Q: A proline sits in a loop between two helices of this target, a formate dehydrogenase from Gammaproteobacteria. The binder is a nanobody, numbered sequentially along its chain.

The target sequence is: MKVSESSVEHLVKMANQIVANVPAITPEARIENAAAHMKRFWTPVMTAKLKEHASHGAGELSPEAVRAVGLV

The starting nanobody is: QVQLVESGGGLVQPGGSLRLSCAASGITDNYLYMGWYRQAPGKQRELVARSYVGGSTEYADSVKGRFTISRDNDKSTVYLQMNSLKPEDTAVYYCNILIFNPSTASYEPSWGQGTQVTVSS

How much is known about the pair?

A: The structures and outcomes here come from a structural model, so they are plausible predictions that no measurement has verified. Each mutant is compared with the baseline, the best design so far.

Q: In CDR1, the binder's Tyr31 makes a backbone hydrogen bond to the target's Arg40. Tell me plainly whether Y31W helps or harms binding.

A: It is predicted to harm, and the mutant has no dependable pose. Tryptophan may be too bulky here.

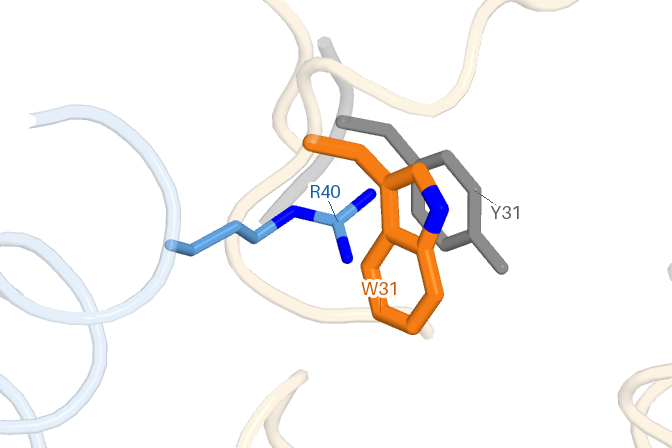
Y31W overlaid on the baseline pose near Arg40, with the old side chain gray, the new one orange and target residues blue. Only one of the repeated predictions is pictured each time, with dashes for its possible hydrogen bonds; the discussion ignores those that don't recur across predictions.

Q: Does Y31N, replacing the same tyrosine, bind more tightly than the baseline?

A: Yes, far more tightly in the prediction, and it becomes the baseline. Asn31 only grazes the target's Arg40, but the pose shifts. The binder's Tyr52 gains the target's Ala24 and Ile25, and its Val53 takes over from Tyr52 against the target's Asn33. A smaller side chain may let the binder settle better.

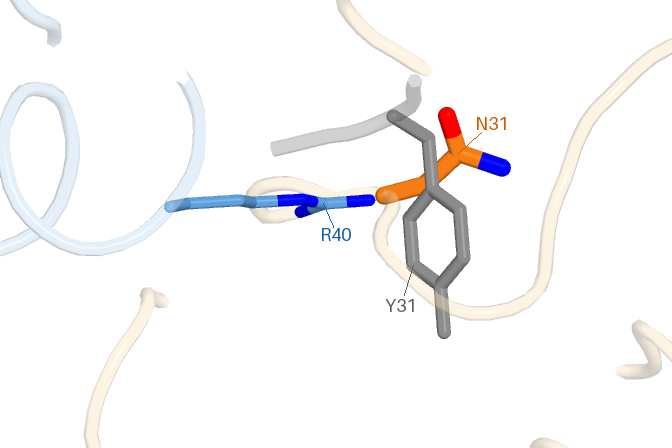
Y31N beside the target's Arg40.

Q: Ser106 in CDR3 hydrogen-bonds to the target's Asn21. If S106K were built, would it beat the baseline?

A: Most likely, yes, so the baseline now carries Y31N and S106K. Lys106 rests against that asparagine, and its long side chain may offer enough surface to outweigh the lost bond.

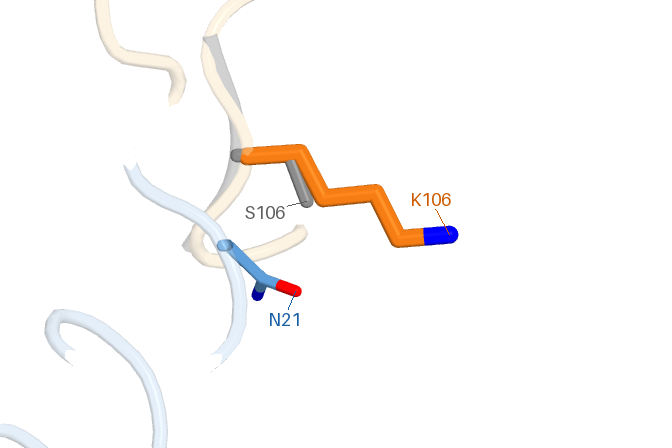
S106K next to the target's Asn21.

Q: The binder's Tyr107 touches the target's Val22, Pro23 and His37, and hydrogen-bonds to the histidine. Any benefit from Y107W?

A: None. It's a large predicted liability, with no reliable placement on the target. Tryptophan lacks the hydroxyl and probably fits this spot poorly.

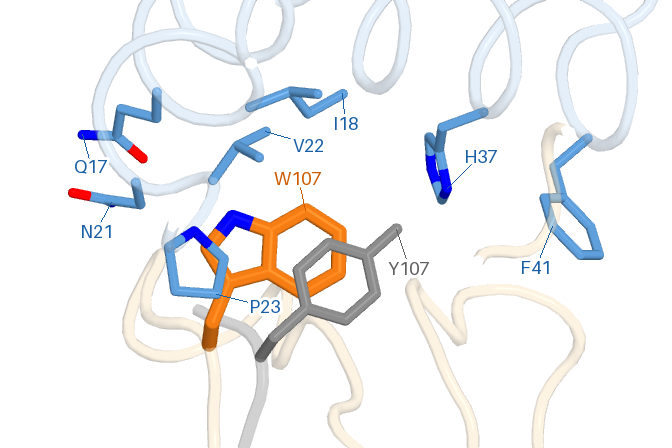
Y107W among target residues including Val22, Pro23 and His37.

Q: Val53 in CDR2 lies against the target's Asn33 and Ala36. Does V53E help or harm?

A: It harms predicted binding. Glu53 keeps both contacts, but the binder's Leu32 loses the target's Phe41, and its Tyr107 no longer packs against the target's His37. A charge may sit badly on this helix face.

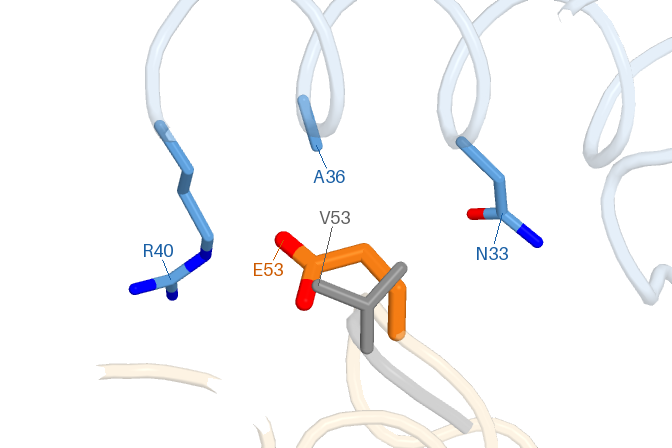
V53E with the target's Asn33, Ala36 and Arg40.

Q: The binder's Gly55 has no steady contact. Does G55A bind more tightly?

A: No, less tightly, the model predicts. Ala55 reaches the target's Asn33 and the pose moves. The binder's Asn31 gains a hydrogen bond to the target's Arg40, while its Tyr52 leaves the target's Pro23 and Ala24. That looks like a poor trade.

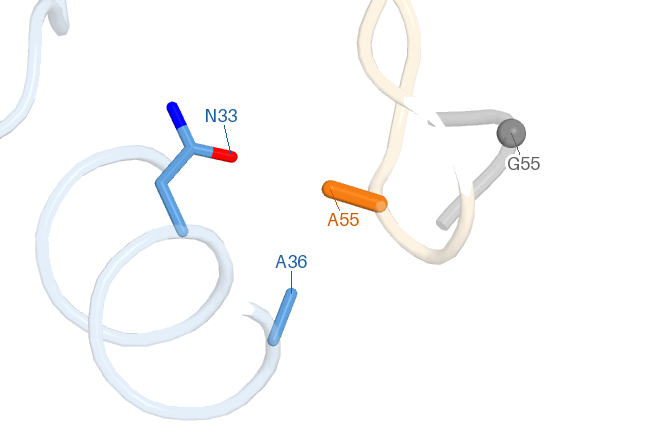
G55A near the target's Asn33 and Ala36, with the old binder laid onto the new pose.

Q: Tyr33 in CDR1 sits against the target's Pro23. Would a Y33L nanobody outdo the baseline?

A: Probably not; it would fall far short. Leu33 still meets the proline, but the binder shifts and its Tyr52 loses the target's Pro23, Ala24 and Ile25. Aromatic rings stack well on proline, which leucine may be unable to mimic.

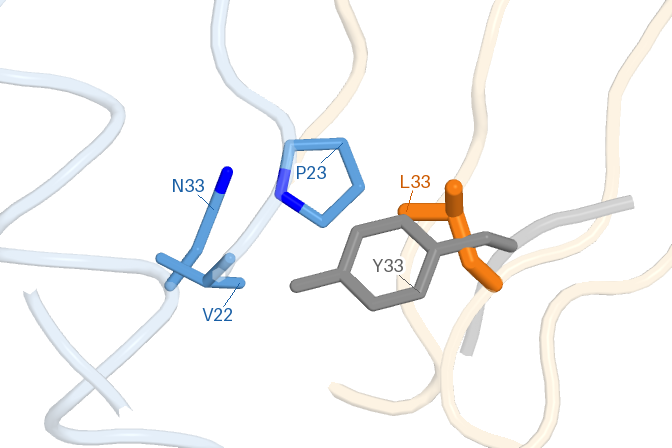
Y33L with the target's Val22, Pro23 and Asn33.

Q: Pro109 in CDR3 has no lasting contact with the target. Any benefit from P109G?

A: None; predicted binding is much worse, and the pose is uncertain. Contacts don't explain this, though glycine may loosen a loop that proline stiffens.

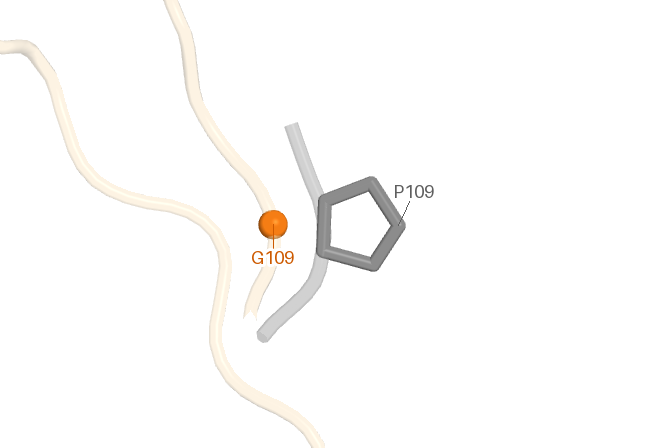
P109G overlaid on the baseline pose, with no target residue close enough to draw.

Q: The binder's Asn30 leans on the target's Arg40. Plainly, does N30D help or harm?

A: It does great harm in the model. Despite their opposite charges, Asp30 hardly reaches the arginine. The binder's Leu32 and Val53 also lose the target's Phe41 and Ala36, respectively, suggesting a looser hold on that helix.

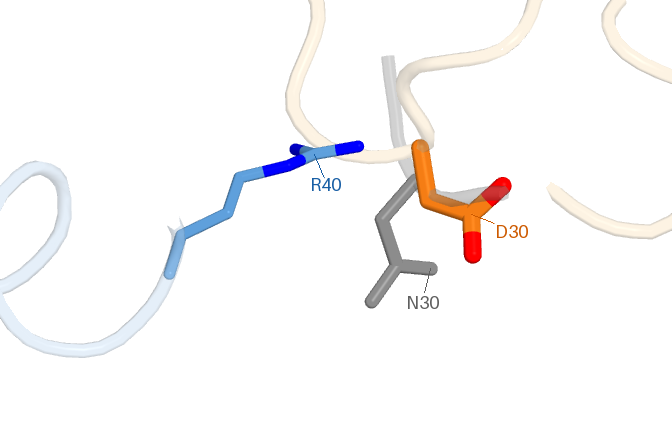
N30D beside the target's Arg40.

Q: Phe100 in CDR3 packs against the target's His37. Is binding tighter with F100Q?

A: No, it is predicted to be far weaker, and no convincing pose emerges. Flexible, polar glutamine probably cannot replace a flat ring against the histidine.

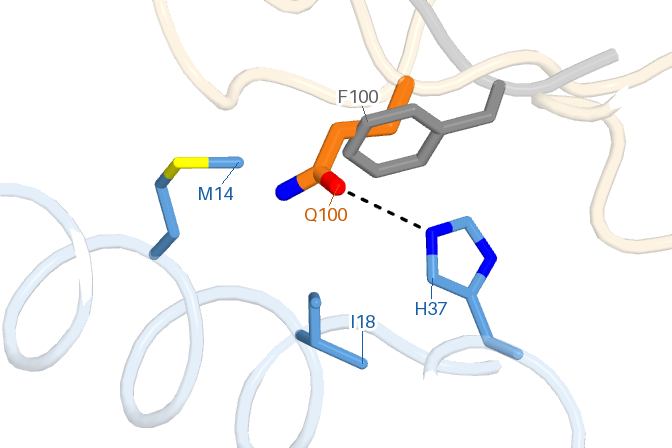
F100Q with the target's Met14, Ile18 and His37.

Q: Back to the binder's Tyr107, which spans the target's Val22, Pro23 and His37. Would Y107M beat the baseline?

A: Probably not; it should trail badly, and the model cannot place it with confidence. As with tryptophan, the likely trouble is losing tyrosine's particular shape and its hydrogen bond to the histidine.

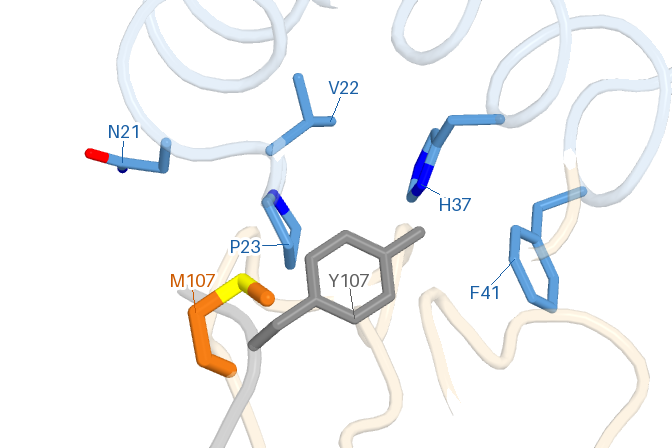
Y107M overlaid on the baseline pose near the target's Val22, Pro23 and His37.

Q: Any benefit from Y33M, at the binder's tyrosine on the target's Pro23?

A: None. It's a major predicted liability. Met33 keeps the proline contact, while the binder's Tyr107 replaces Lys106 against the target's Asn21. Hydrophobic contact alone seems insufficient.

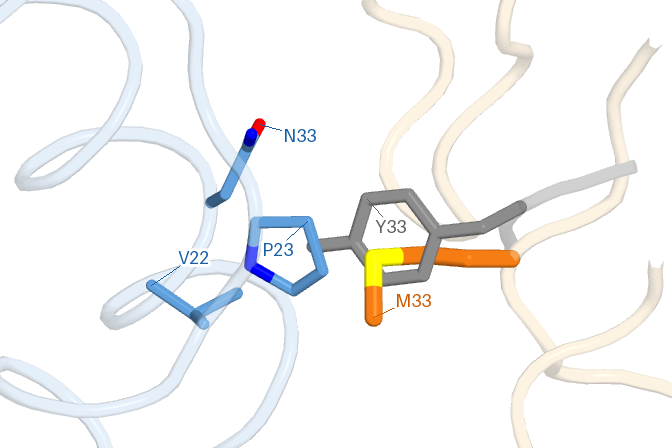
Y33M near the target's Val22, Pro23 and Asn33.

Q: And does Y33V, at that same tyrosine, help or harm?

A: It harms predicted binding greatly. Val33 also touches the target's Pro23, and the binder's Lys106 again loses the target's Asn21. Valine presumably offers too little of the ring's broad surface.

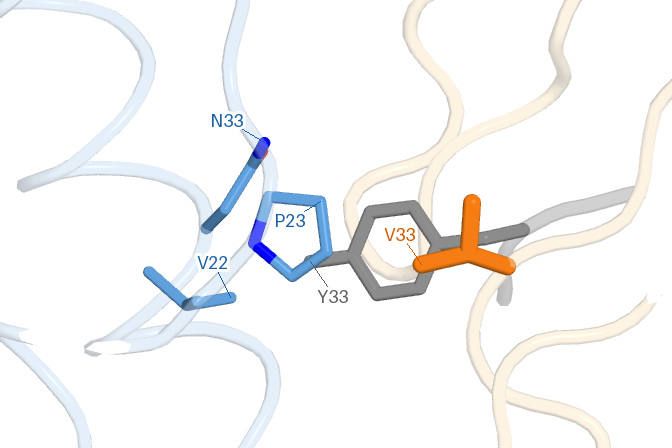
Y33V alongside the target's Val22, Pro23 and Asn33.

Q: Thr57 in CDR2 just brushes the target's Ile25. Does T57S bind more tightly?

A: No, much less tightly by prediction, with no trustworthy pose. So faint a contact doesn't explain the drop; threonine's branched side chain may support the binder's own strand.

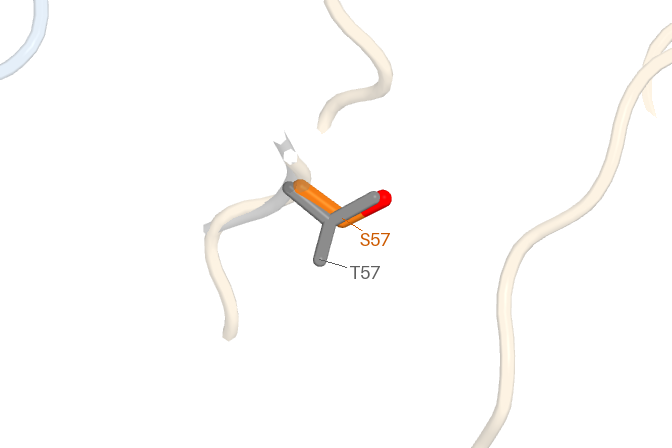
T57S overlaid on the baseline pose, with no target residue near enough to show.

Q: Suppose Y33E were built, putting an acid in place of the binder's tyrosine on the target's Pro23. Would it beat the baseline?

A: Probably not; it would be far behind, and its position on the target is unresolved. It removes the ring and probably puts a charge against a nonpolar surface.

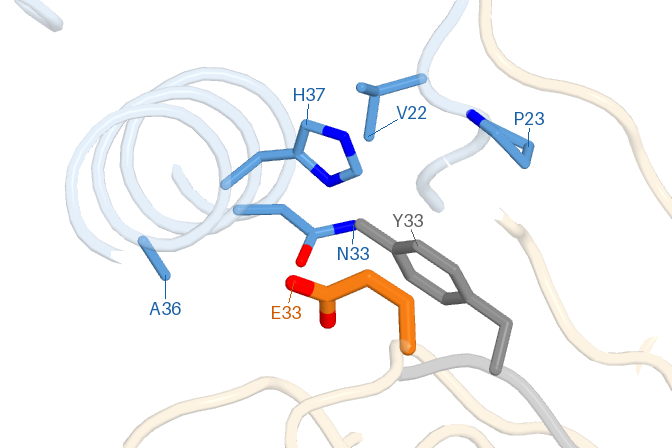
Y33E with target residues including Pro23, Asn33 and His37.

Q: The binder's Gly54 holds no steady contact. Any benefit from G54N?

A: No predicted benefit or harm, so the baseline stays. Asn54 hydrogen-bonds to the target's Glu32 and, through backbone, to its Asn33, but the binder's Leu32 loses the target's Phe41. The gains and losses may cancel.

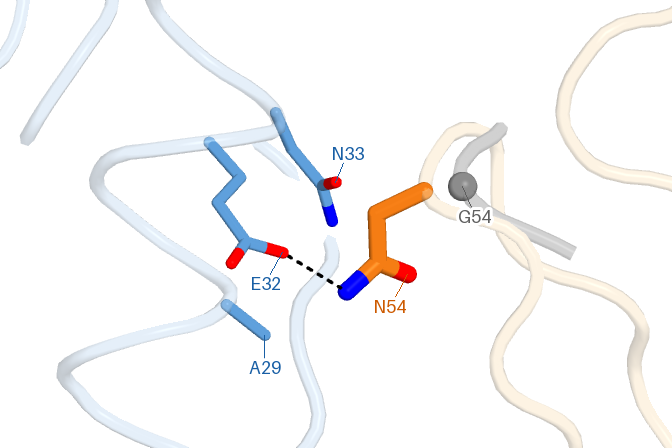
G54N with the target's Ala29, Glu32 and Asn33.

Q: Tyr52 in CDR2 covers the target's Pro23, Ala24 and Ile25. Does Y52H help or harm?

A: It harms predicted binding severely. His52 merely skims the target's Ala36, the pose shifts, and the binder's Val53 and Lys106 lose their contacts. The smaller, more polar ring probably cannot cover this nonpolar loop.

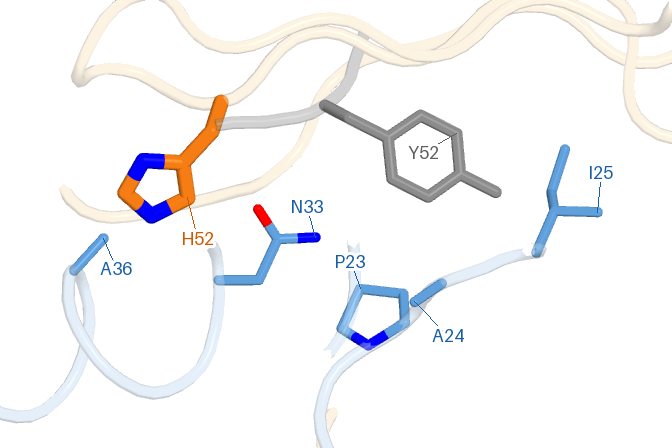
Y52H with target residues including Pro23, Ala24, Ile25 and Ala36.

Q: Which design comes out best overall?

A: The one carrying Y31N and S106K. It is predicted to bind far better than the start, though its modelled interface is only moderately confident.

Its sequence is: QVQLVESGGGLVQPGGSLRLSCAASGITDNNLYMGWYRQAPGKQRELVARSYVGGSTEYADSVKGRFTISRDNDKSTVYLQMNSLKPEDTAVYYCNILIFNPSTAKYEPSWGQGTQVTVSS

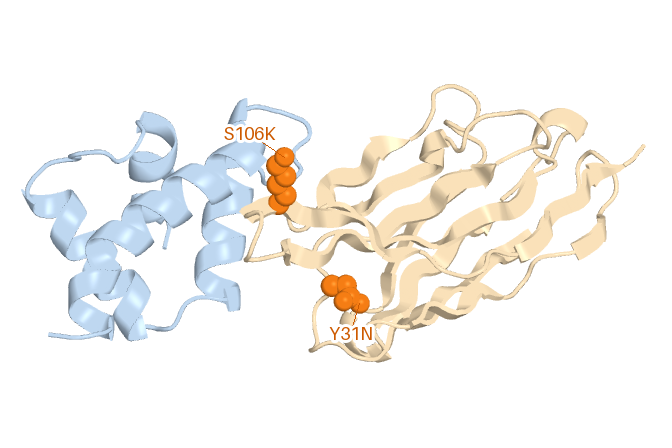
The final complex, with the target pale blue, the binder pale orange and the side chains changed by Y31N and S106K as orange spheres.

Q: What does this target want from a binder?

A: The predictions favor aromatic rings around the target's Pro23 and His37. The binder's Tyr33, Tyr52 and Tyr107 surround the proline, joined by Leu98, while its Phe100 and Tyr107 meet the histidine. Every replacement tried for those four aromatics is predicted to bind far worse.

Elsewhere on the binder, they favor a modest asparagine at 31, lysine at 106 against the target's Asn21, and nonpolar valine at 53 against the target's Asn33 and Ala36. They argue against tryptophan at binder positions 31 and 107, acids at 30, 33 and 53, and alanine at 55. The binder's Thr57 and Pro109 also appear worth keeping, although they make little or no contact with the target.